The target was a 3-hydroxyacyl-CoA dehydrogenase C-terminal domain-containing protein from Alphaproteobacteria.

Target sequence: MLFAQVLEAVRALEDGVLTDIREGDVGAILGWGFAPWSGGPFSWLDMIGAARAVEICDGLTAAHGARFTAPALLRDMASKGEQFYTRFAATPKAA

Starting minibinder sequence: SMLKKDLKKLGLSDSDIDFLLIMYEMFKKNPGGMEKMAKLSKDMVEEYIENKIKSEKAKKRVRKRYSGLVKYHKKIVDVFEKYLN

The two are predicted to dock like this:
């Protein structure tokens, strides 16, 4: 399911299972068959905006059930107007 | 709507159709956005293949997987393009 896959990617990042969102986008496309015209879940979320994504989560939860509940990370980013590719952009490692 | 009817003909779930209608509206407001995102996807996958896969045989298998995914999703892309021009 397309949007359910987006939320699973966010949960993996939130849980620390995923640490590189560019690899997350590629992994969703190749591993899950996520829509290859979308840029991957994190690129897509940055295009629509986190606030809009939370609205979509709330609507899909009301229509289709709790599996579409917005992850806490997504709500936090929506409240701050953040994007995944700026908040989680790679920082050069000191070692 | 005609877009929703066309998507329903593809056998997608109601939740996926709801999501796709939202994606359509986003691409409608941002002409060229779908092509840009498709190119972004392709560029990321190619970079992964070239930089993370050592075996040429494995690279060919992953490229074939990606091509198959593009073909599988083309039915949705065709529906969007019918209404996006």
């Amino acid at each position: 399911m397309l949007f359910a896959q987006v939320l699973e990617a966010v949960r993996a990042l939130e849980d620390g299972v995923l640490t590189d969102i560019r690899e997350g986008d590629v992994g969703a496309i190749l591993g899950w068959g996520f829509a290859p015209w979308s840029g991957g879940p994190f690129s897509w979320l940055d295009m629509i905006g986190a606030a809009r994504a939370v609205e979509i989560c709330d609507g899909l939860t009301a229509a289709h059930g709790a599996r579409f509940t917005a992850p806490a990370l997504l709500r936090d980013m929506a409240s701050k107007g953040e994007q995944f590719y700026t908040r989680f952009a790679a920082t050069p490692k000191a070692a | 709507s005609m877009l929703k009817k066309d998507l329903k003909k593809l056998g997608l779930s109601d939740s996926d159709i709801d999501f796709l209608l939202i994606m359509y509206e986003m691409f409608k407001k941002n002409p060229g956005g779908m092509e840009k995102m498709a190119k972004l996807s392709k560029d990321m996958v190619e970079e992964y293949i070239e930089n993370k896969i050592k075996s040429e045989k494995a690279k060919k298998r992953v490229r074939k997987r990606y091509s198959g995914l593009v073909k599988y999703h083309k039915k949705i892309v065709d529906v969007f393009e019918k209404y996006l021009n």

All structures were predicted by computer, and all outcomes were calculated from their binding interfaces rather than measured.

The first candidate carried F19L/Y48L. The binder's F19 rested against target L2, F3 and W44, and its Y48 against target V26 and L30. The pair scored below the starting design, which remained the current lead. No reliable bound arrangement emerged, so the leucines' contacts were unknown. Shrinking two aromatic side chains may have left both hydrophobic patches poorly covered.

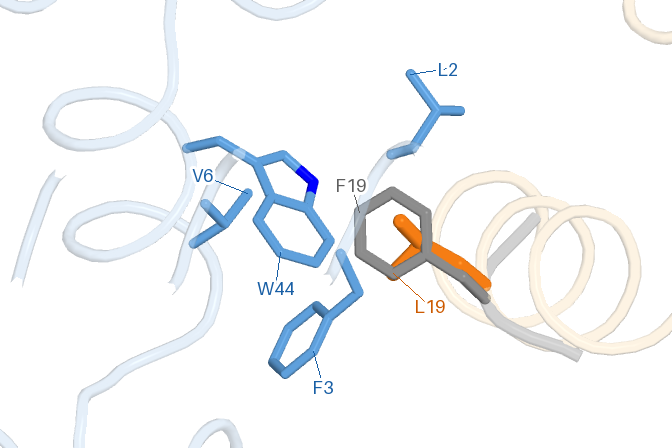
F19L near target L2, F3, V6 and W44, with the old side chain in gray, the new one in orange and target residues in blue. Here and below, any dashes link polar atoms that lie close in one sampled model; the description keeps to bonds found in a majority of the models.

M26F/F27Y altered neighbors in the binder's second helix, where M26 touched target M47 and I48, and F27 touched target W37 and M47. The result was a predicted gain, and this candidate became the current lead. Both new rings kept those partners, and Y27 added a hydrogen bond to the backbone of target W37. Either that bond or the greater bulk of F26 could have been responsible.

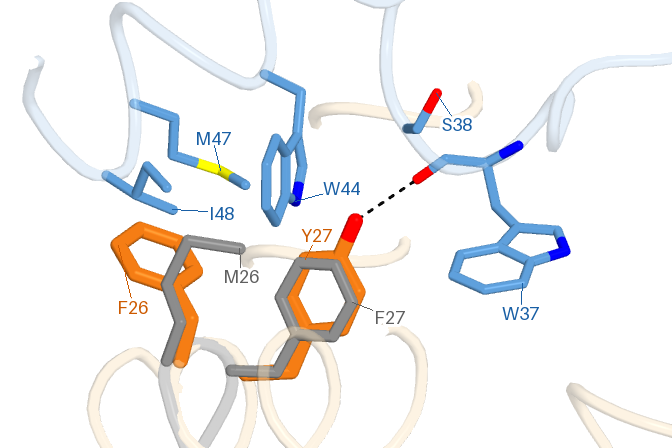
M26F/F27Y beside target W37, S38, W44, M47 and I48.

H73V replaced a fourth-helix histidine that hydrogen-bonded to the backbone of target G33 and lay against A35, P36 and W37 in the same loop. It scored far below the current lead. Valine still reached P36 and W37, but the bond and the A35 contact disappeared, and binder V70 lost target P36. A short, nonpolar side chain probably could not anchor this loop as histidine had.

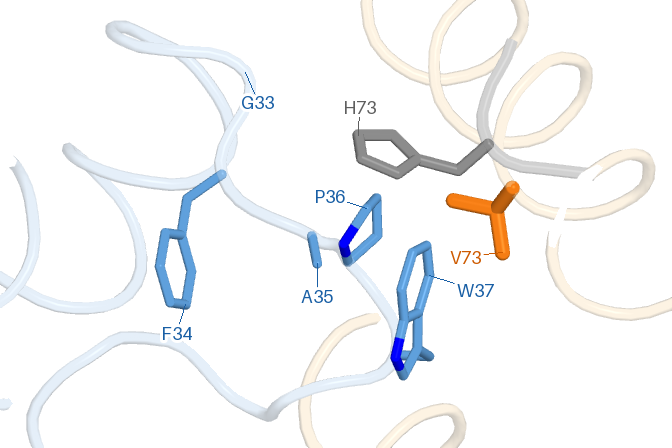
H73V against the target loop from G33 to W37.

In the third helix, E47Q removed the charge from a glutamate that formed a salt bridge with target R22. The mutation was predicted to be harmless, though it was not adopted. Glutamine made no lasting contact with the target, suggesting that the bridge had contributed little.

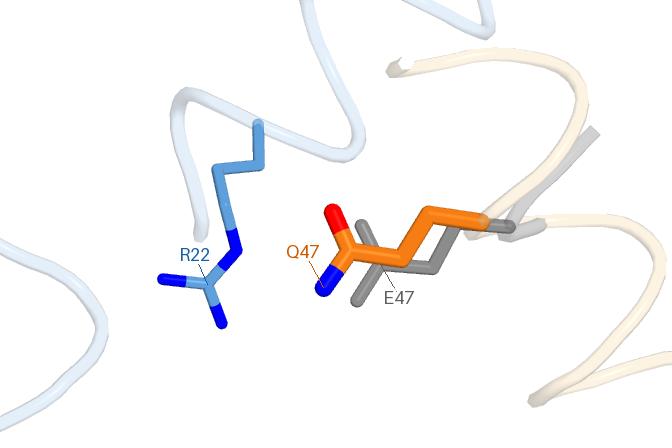
E47Q near target R22.

L69H placed a polar ring in the fourth helix, where leucine had touched target G33. This candidate scored above the current lead and replaced it. H69 kept that contact and formed a hydrogen bond to the backbone of target L30, while binder R65 gained one to the backbone of target G31. Farther away, binder Y27 switched its bond from target W37 to W44, binder M23 traded target W37 for I48, and binder K52 lost its salt bridge to target E23. The likeliest benefit was better pairing with backbone groups at the end of a target helix, where they often lack partners.

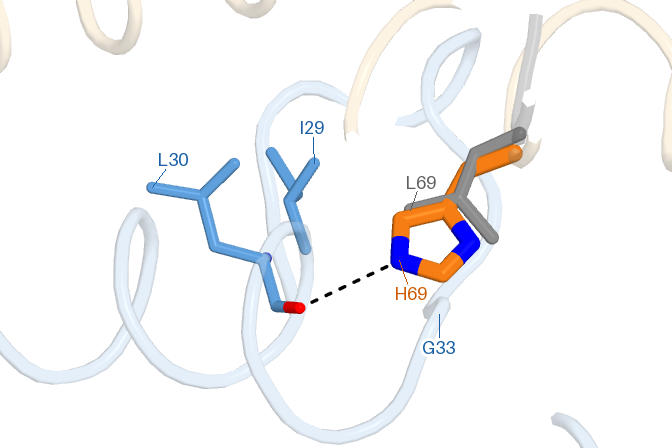
L69H beside target I29, L30 and G33.

Y24F/Y48F removed two hydroxyl groups from the binder. Y24, in the second helix, had no consistent target partner, while Y48, in the third, covered target V26 and L30. Together the mutations gave a predicted loss and were dropped. F24 likewise had no partner and F48 kept both contacts, but binder M23 and Y27 slipped back from target I48 and W44 to their earlier interactions with W37. This candidate alone could not show which hydroxyl mattered.

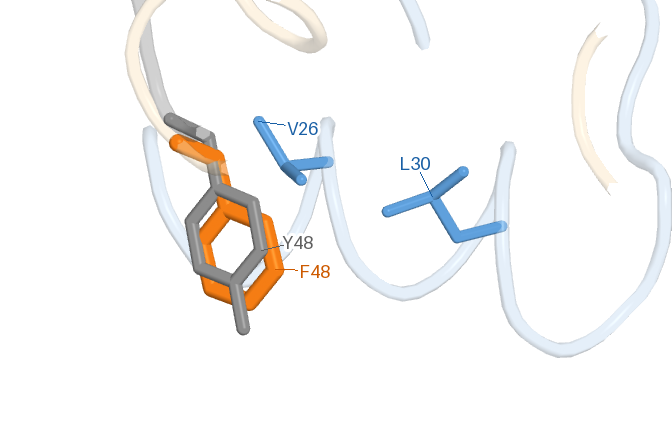
Y48F, from Y24F/Y48F, with target V26 and L30.

Y48F was then made by itself, again changing the ring that lay on target V26 and L30. It was predicted to be harmful, so tyrosine stayed. Phenylalanine preserved the local packing, and binder M23 and Y27 shifted as before. The hydroxyl therefore seemed useful, although it had no hydrogen bond to the target that would explain why.

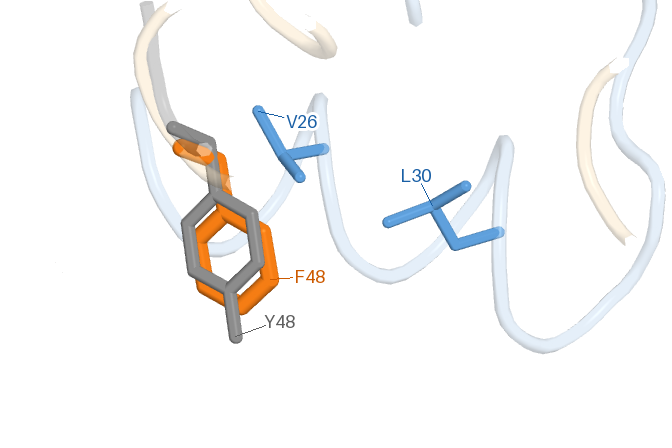
Y48F alone, with target V26 and L30.

M2E introduced a negative charge into the first helix, at a methionine with no regular contact with the target. The candidate scored below the current lead and was set aside. Glutamate found no partner either, and the contacts offered no explanation.

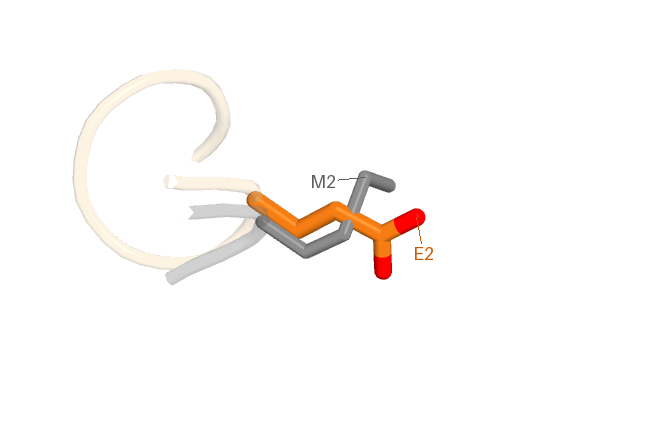
M2E, with no target residue near enough to show.

Y48F/E56P combined a change to the tyrosine over target V26 and L30 with one to a fourth-helix glutamate outside the interface. A predicted loss followed, and neither mutation was kept. P56 did not engage the target, F48 retained its neighbors, and binder M23 and Y27 again exchanged target I48 and W44 for W37. Since Y48F alone had behaved similarly, the proline was not necessarily at fault.

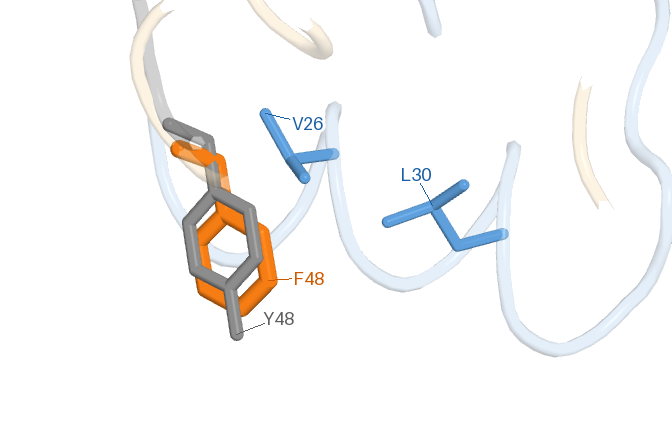
Y48F, from Y48F/E56P, with target V26 and L30.

A38K/H73Y enlarged two binder residues facing one target loop. A38 touched target W37 from the third helix, while H73 bonded to the backbone of target G33 and met A35, P36 and W37. The pair produced a large predicted loss and was rejected. K38 still touched W37, and Y73 kept the histidine's interactions while adding target L2 and F34. However, binder M34 lost target W37, and binder Y27 lost its bond to target W44. Crowding around the loop or the new charge may have outweighed the extra contacts, but the two mutations were not tested separately.

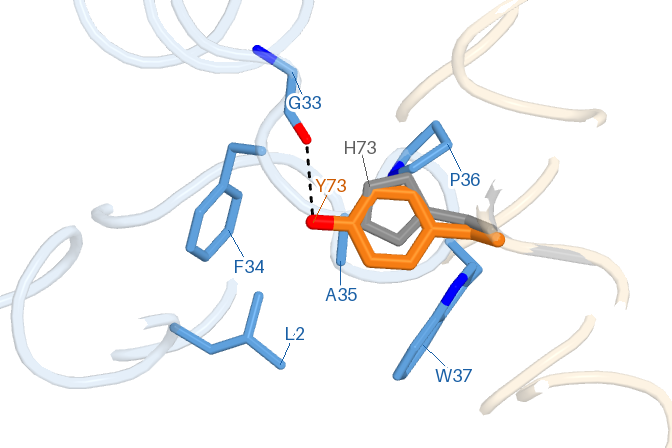
H73Y with target L2 and the loop from G33 to W37.

Y24F was next made alone, at the second-helix tyrosine that lacked a steady target partner. It scored about level with the current lead, which was retained. F24 also stayed out of the interface, while binder S15 gained a hydrogen bond to target R67 and binder R65 lost its bonds to the target backbone. This supported Y48F as the source of the earlier loss with Y24F/Y48F.

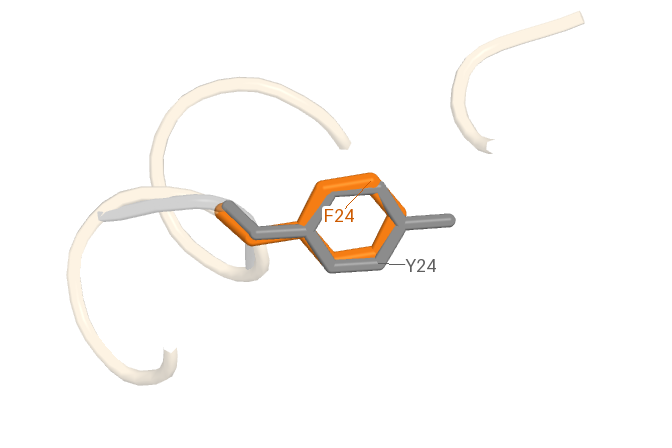
Y24F, with no target residue close enough to draw.

L7F/G33A changed a leucine in the binder's first helix and a glycine in its third, neither of which consistently touched the target. The pair was predicted to be helpful and joined the current lead. F7 made no lasting target contact, and binder A33 only grazed target M47. The benefit may have arisen within the binder, since alanine favors helices more than glycine does and phenylalanine can fill more space, but neither mutation could be credited alone.

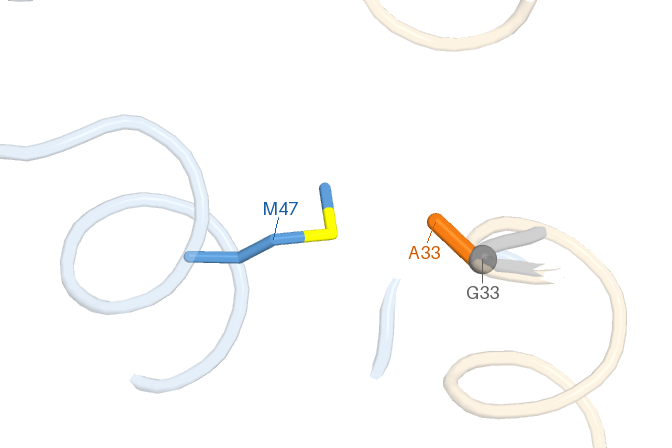
Binder G33A near target M47.

Y27F/H69L restored two starting residues. Binder Y27 had contacted target W37 and M47 and hydrogen-bonded to W44, while binder H69 had touched target L30 and G33 and bonded to the L30 backbone. The candidate scored far below the current lead and was discarded. Both bonds vanished, leaving F27 with only target W37 and L69 with only target G33. This suggested that at least one of the polar groups was important, in keeping with the earlier gains.

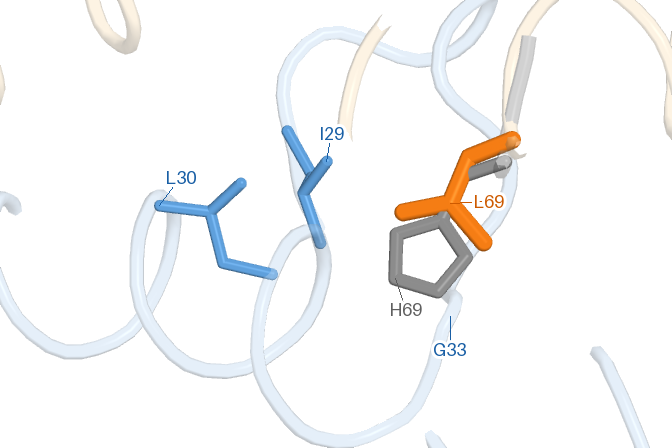
H69L beside target I29, L30 and G33.

F26L exchanged the second-helix ring resting on target M47 for a smaller, branched side chain. The predicted loss was large, so phenylalanine stayed. Leucine touched target I48 instead, while binder M23 lost that residue, binder Y27 lost its bond to target W44, and binder M34 lost target W37. Methionine and phenylalanine had both reached M47 from this position, so leucine may have lacked the length or shape to support the surrounding packing.

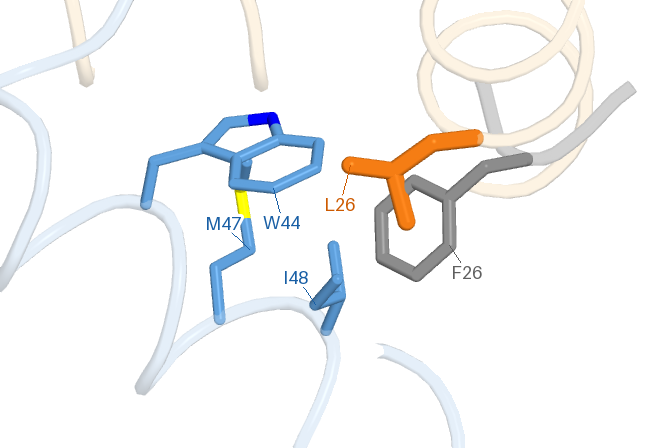
F26L among target W44, M47 and I48.

Y66F took the hydroxyl from a fourth-helix tyrosine nestled against target I29, L30 and P36. It was predicted to be harmless but was not carried forward. Phenylalanine kept the same partners, implying that the ring was sufficient here, unlike at binder position 48.

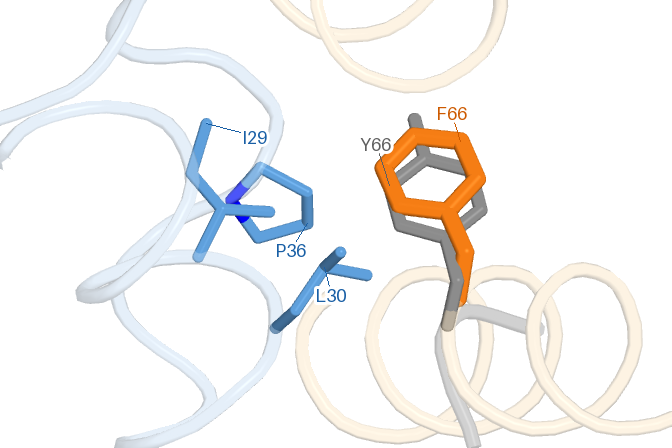
Y66F against target I29, L30 and P36.

L40H/V70L altered a third-helix leucine that brushed target G39 and S43 and a fourth-helix valine that sat on target P36. This candidate scored below the current lead. H40 settled against G39 and hydrogen-bonded to S43, and L70 kept P36. However, binder Y66 lost target P36, and binder Y27 lost both target M47 and its bond to W44. The new side chains may have gained their places at the expense of more useful contacts, though their separate effects were unknown.

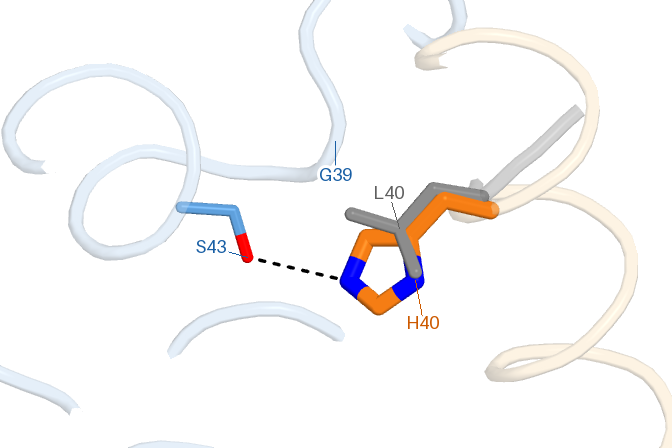
L40H near target G39 and S43.

The best design overall carried L7F/M26F/F27Y/G33A/L69H. It scored far above the starting design, and its interface was predicted with confidence.

Final sequence: SMLKKDFKKLGLSDSDIDFLLIMYEFYKKNPGAMEKMAKLSKDMVEEYIENKIKSEKAKKRVRKRYSGHVKYHKKIVDVFEKYLN

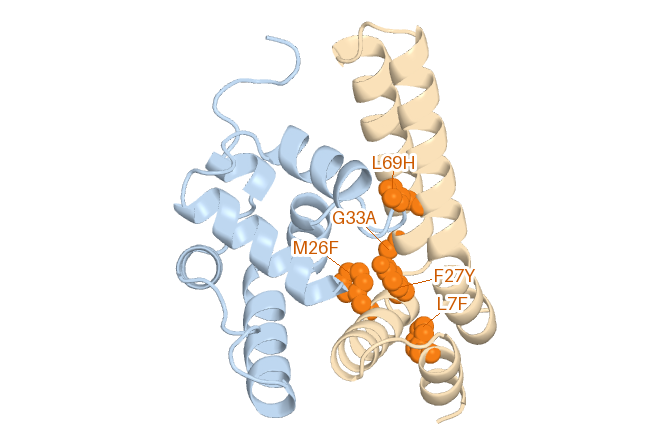
The whole final complex, with the target in pale blue, the binder in pale orange and side chains that differed from the start as orange spheres.

For this target, the predictions favored aromatic side chains over the hydrophobic patches, combined with well-placed hydrogen bonds. In the binder's second helix, that meant F26 on target M47 and Y27 against target W37 and M47, bonded to W44. Binder F19 covered target L2, F3 and W44, although it was never changed alone. Around target L30, the binder fared better with tyrosine than phenylalanine at position 48, whereas either ring served at 66. Histidines were favored at binder positions 69 and 73, where they bonded to the backbone of target L30 and G33. Binder F7 and A33 were favored as a pair despite scant target contact, and the charge at binder position 47 appeared dispensable.

The predictions disfavored leucine at binder position 26, valine at 73, glutamate at 2, and removal of the polar groups at 27 and 69 together. They also disfavored F19L/Y48L and the bulkier pairs A38K/H73Y and L40H/V70L, both of which added target contacts while disturbing established ones.